The target was a CENP-V/GFA domain-containing protein from Dikarya.

Target sequence: MAAPTSSSSTATCHCKAIKLTFPTPTEKLNECHCNICRRYGALWAYYNPKDVQIEGPKTDTYQYGEKNNDFHRCPKCGCMTHWTDAKDENPTEMGVNCNMLEKEELRRLERTVDENGDAPQFKVNNVPDEHGP

Starting antibody Fv, numbered sequentially along each chain: VH: EVQLLESGGGLVQPGGSLRLSCAASGFTFSVYVQMWVRQAPGKGLEWVSGIINSDGRAVYADSVKGRFTISRDNSKNTLYLQMNSLRAEDTAVYYCAYMVYPRETGREDTIWGQGTMVTVSS VL: DIQMTQSPSTLSASVGDRVTITCRASQSVFFKLAWYQQKPGKAPKLLIYKAVKLQSGVPSRFSGSGSGTEFTLTISSLQPDDFATYYCQQQFNKYTFGQGTKVEIK

All structures and binding effects described here were predicted, not measured.

The first mutant combined VH S54Y, VH A58M and VL F31K. VH S54 had grazed target D129, VH A58 had rested on target F122, and VL F31 had lain against target Y46, Y47 and E93. The modelled interface deteriorated sharply. No reliable pose emerged. Taking a ring away from two tyrosines was a plausible cause, though either larger VH residue could have contributed.

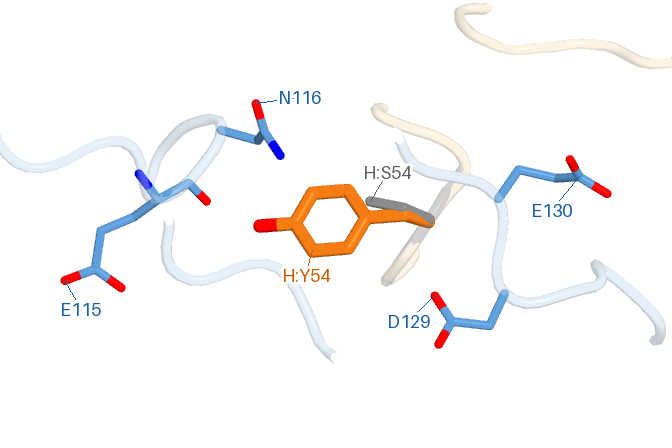
VH S54Y overlaid on the parent's pose near target D129 and E130, with the old side chain gray, the new one orange and target residues blue. In every panel, a dashed line is a polar contact in that particular model; only those that persist from model to model count as bonds in the text.

Next came VH E104D and T105W, both at the fringe of target K87, with VL K53N. That VL lysine had formed a salt bridge to target D88, hydrogen-bonded to the N90 backbone and touched T92. A large deterioration followed, and the antibody could not be placed with confidence. Short, neutral asparagine could not preserve the salt bridge, and tryptophan may also have been hard to accommodate.

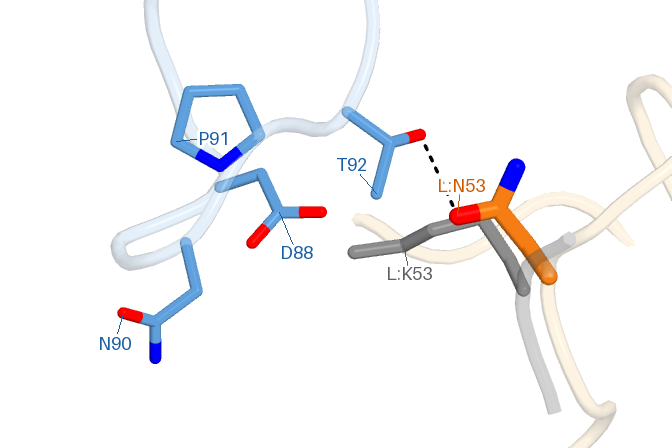
VL K53N beside target D88, N90 and T92.

VH S30R and Y101V replaced a serine hydrogen-bonded to target E66 and a tyrosine resting on target N68. The modelled interface became far worse, leaving no dependable pose. Arginine may have been too long for the serine's site despite its complementary charge, or valine too short to reach N68.

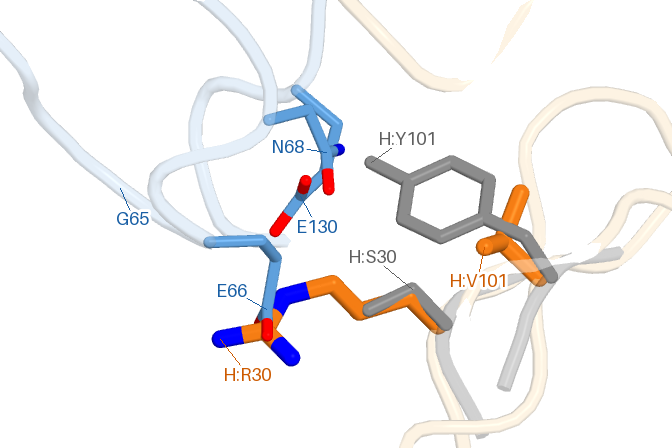
VH S30R and Y101V overlaid on the parent's pose near target E66 and N68.

Two asparagines entered as VH S54N and G106N. The serine had skimmed target D129, and the glycine target N68 and K87. The modelled interface held level, and the parent was retained. In a shifted pose, VH N54 met target C34 and E130, while VH N106 leaned on K87. These closer contacts brought no evident advantage.

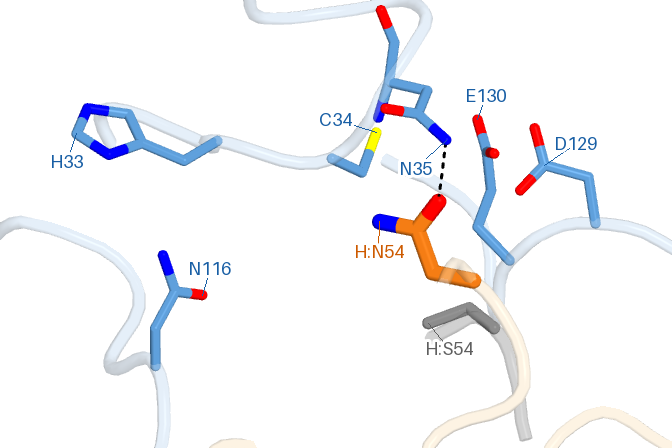
VH S54N near target C34, D129 and E130.

VH D55E was paired with VH R103P. The aspartate had only brushed target P120, whereas the arginine had lain against target E66 in a salt bridge and bonded through its backbone to K87. Little changed overall, so neither swap was kept. The pose moved, leaving both new residues in marginal contact. VH F27 and Q34 reached target V124 and F122, perhaps offsetting losses that included VL K53's hold on N90 and T92.

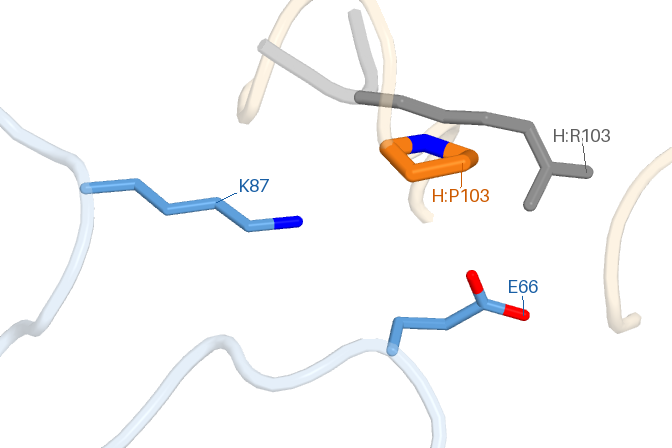
VH R103P beside target E66 and K87.

In VL, S28K and F92I replaced a hydrogen-bond partner of target E27 and a ring lying on target N30 and D114. The modelled interface deteriorated severely. Without a trustworthy pose the cause remained uncertain, but branched isoleucine may have substituted poorly for a flat ring, and lysine for a short polar group.

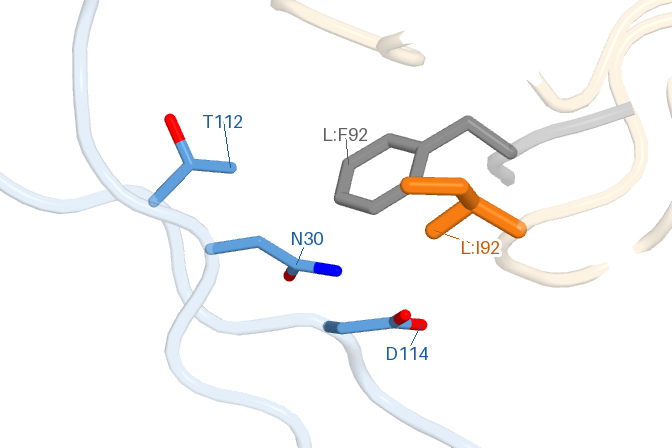
VL F92I near target N30, T112 and D114.

Another mutant joined VH Y101R, at the contact with target N68, to VL N93Y, where asparagine had lacked a steady partner. The modelled interface improved, making this the parent. VH R101 still reached N68, and VL Y93 settled against target E115 and N116. The added aromatic surface plausibly helped, although neither swap was tested alone.

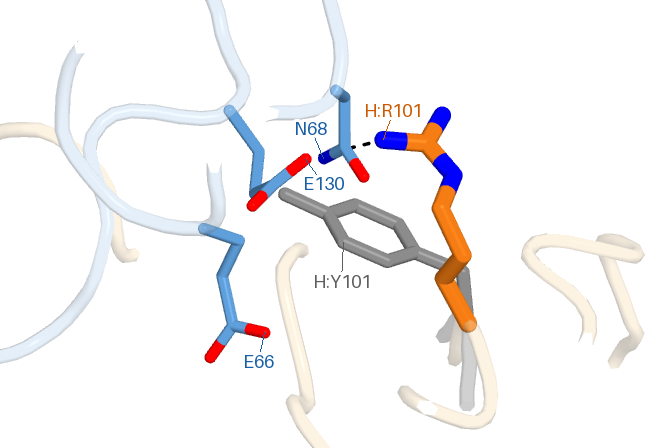
VH Y101R near target E66, N68 and E130.

On that parent, VH R103P returned alongside VH M99K. The arginine had been salt-bridged to target E66, while the methionine had made no consistent contact. The result was an improvement, and both swaps were carried forward. The pose shifted: the VH P103 backbone bonded to target K87, VH K99 approached D118, and VH Y32 spread over D118, A119 and P120, while VL K50 lost its salt bridge to D85. A stiffer loop and a positive charge near D118 may have favored this seating. Given its earlier neutral showing, any benefit from proline probably depended on context.

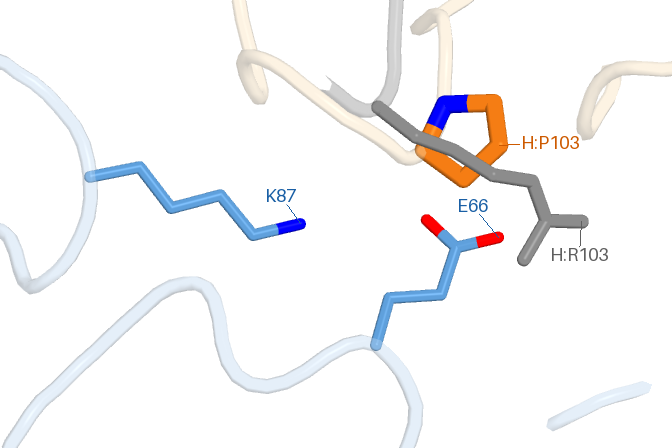
VH R103P with target E66 and K87.

VH F27I, S54G and E104L altered residues that had lightly touched target V124, A119 and K87, respectively. The modelled interface was neither better nor worse, and the parent stood. All three contacts stayed faint, and VH P103 lost its backbone bond to K87. These side chains apparently carried little of the interface.

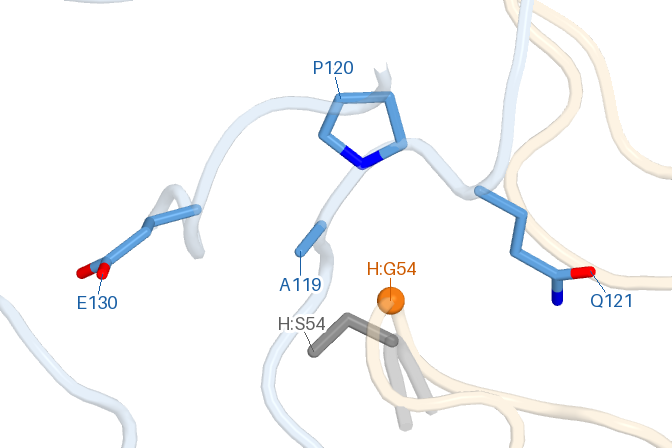
VH S54G near target A119, P120 and Q121.

VH I51V accompanied VL S28D and V52A. The isoleucine's backbone had bonded to target Q121, the serine had sat against E27, and the valine against T92. This combination made the modelled interface deteriorate. VH V51 kept its bond, but VL D28 turned to target K28, VL A52 lost T92, and VL F30 left T112. Repulsion from E27 and lost packing probably outweighed a new salt bridge between VL K50 and target E93.

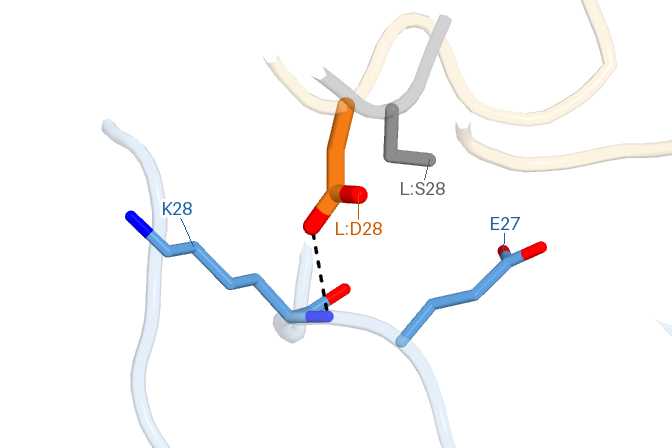
VL S28D beside target E27 and K28.

Two phenylalanines were exchanged in VH F27R and VL F92S. The first had grazed target V124, and the second had covered D114. The modelled interface deteriorated. VH R27 remained peripheral, while VL S92 made a backbone bond to target N116 and VL Y93 lost its packing there. New contacts, including a backbone bond between VH F29 and target V124, seemingly could not compensate for the missing rings.

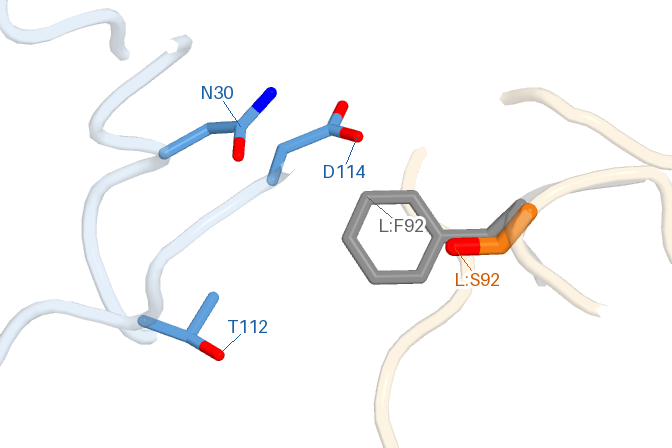
VL F92S near target N30, T112 and D114.

VH D55E, R57L and E108P were tried together. The aspartate had no stable partner, the arginine had skimmed target E115 and N116, and the glutamate had sat near target D118. With these swaps the modelled interface improved, and the mutant became the parent. VH L57 nestled against E115, whereas VH E55 and P108 made no steady contact. VH N53 and F29 gained bonds to the target backbone at E115 and V124, and VL K50 regained D85, though VL Y93 lost N116. Closer packing and relief of repulsion at D118 were likely, but inseparable, explanations.

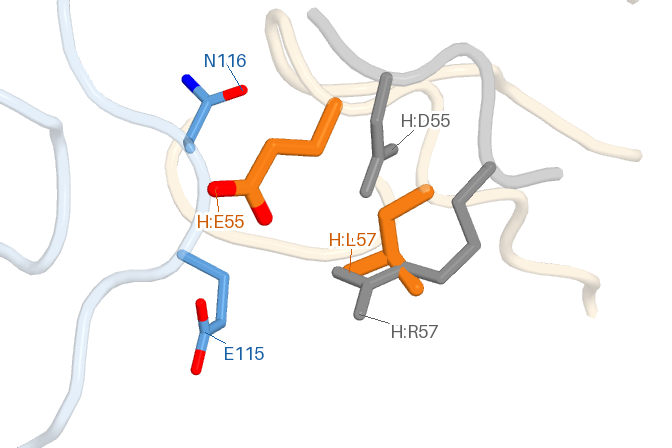
VH R57L and D55E with target E115 and N116.

VH G26M and S30L came with VL F92R. The glycine had brushed target N125, the serine had bonded to E66 and touched P120, and the phenylalanine had rested on T112 and D114. A poorer modelled interface resulted. VH M26 stayed marginal, and VL R92 bonded to T112 but gave up D114. VH L30 lay against target E66 and K123, and E66 lost its hydrogen bonds from both VH S30 and Y32. Leaving that carboxylate beside a hydrocarbon was probably costly.

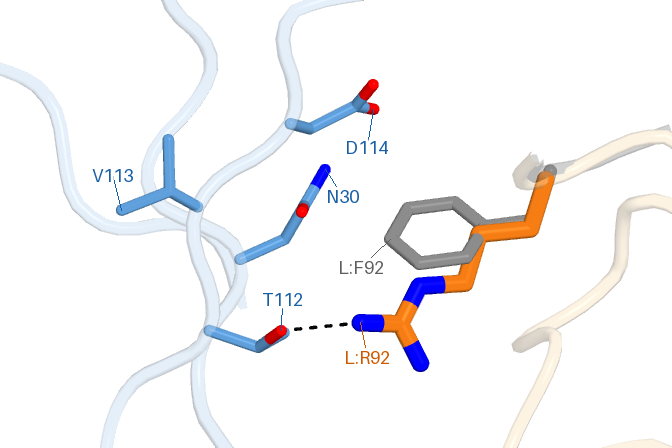
VL F92R near target T112, V113 and D114.

In VH G26E, F29L and S54T, the phenylalanine had held target V124 through packing and a backbone bond. The glycine had only skirted target N125, and the serine P120 and Q121. The modelled interface came out about even, so the parent remained. VH E26 and T54 closed on target N125 and A119, possibly balancing VH L29's looser contact with V124 and VH N74's loss of F122.

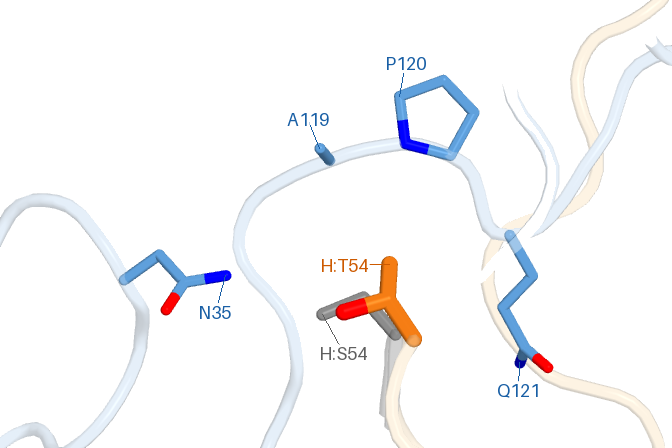
VH S54T near target A119, P120 and Q121.

The best design overall carried VH D55E, R57L, M99K, Y101R, R103P and E108P with VL N93Y. Its interface was confidently modelled and greatly improved over the start.

Final sequence: VH: EVQLLESGGGLVQPGGSLRLSCAASGFTFSVYVQMWVRQAPGKGLEWVSGIINSEGLAVYADSVKGRFTISRDNSKNTLYLQMNSLRAEDTAVYYCAYKVRPPETGRPDTIWGQGTMVTVSS VL: DIQMTQSPSTLSASVGDRVTITCRASQSVFFKLAWYQQKPGKAPKLLIYKAVKLQSGVPSRFSGSGSGTEFTLTISSLQPDDFATYYCQQQFYKYTFGQGTKVEIK

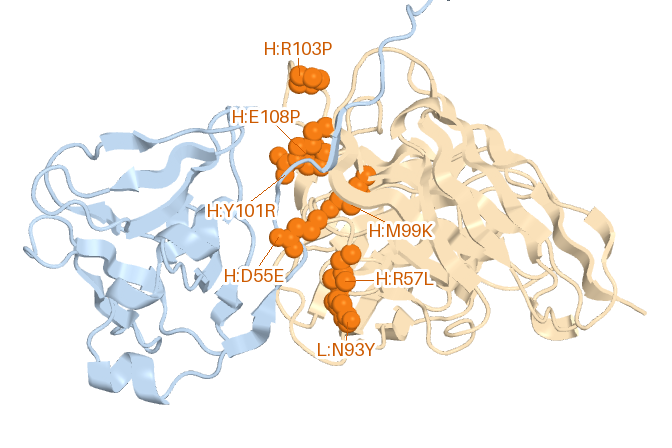
The final complex, with the target pale blue, the antibody pale orange and the changed side chains as orange spheres.

For this target, the predictions favored aromatic packing flanked by matched charges. VL F30 and F31 covered the patch around target Y46, VL F92 covered T112 and D114, and VL K50 and K53 paired with D85 and D88. VH F29 and V31 made backbone bonds along target Q121 to V124, while the hydroxyls of VH S30 and Y32 satisfied E66. Favored combinations added tyrosine at VL 93, leucine at VH 57 against target E115, and less negative charge near target D118.

The predictions disfavored every mutant that replaced the rings of VL F31 or F92, the small polar VH S30 or VL S28, or VL V52 or K53 beside target T92. Because swaps always came in groups, these were residues to preserve on suspicion, with no single cost established.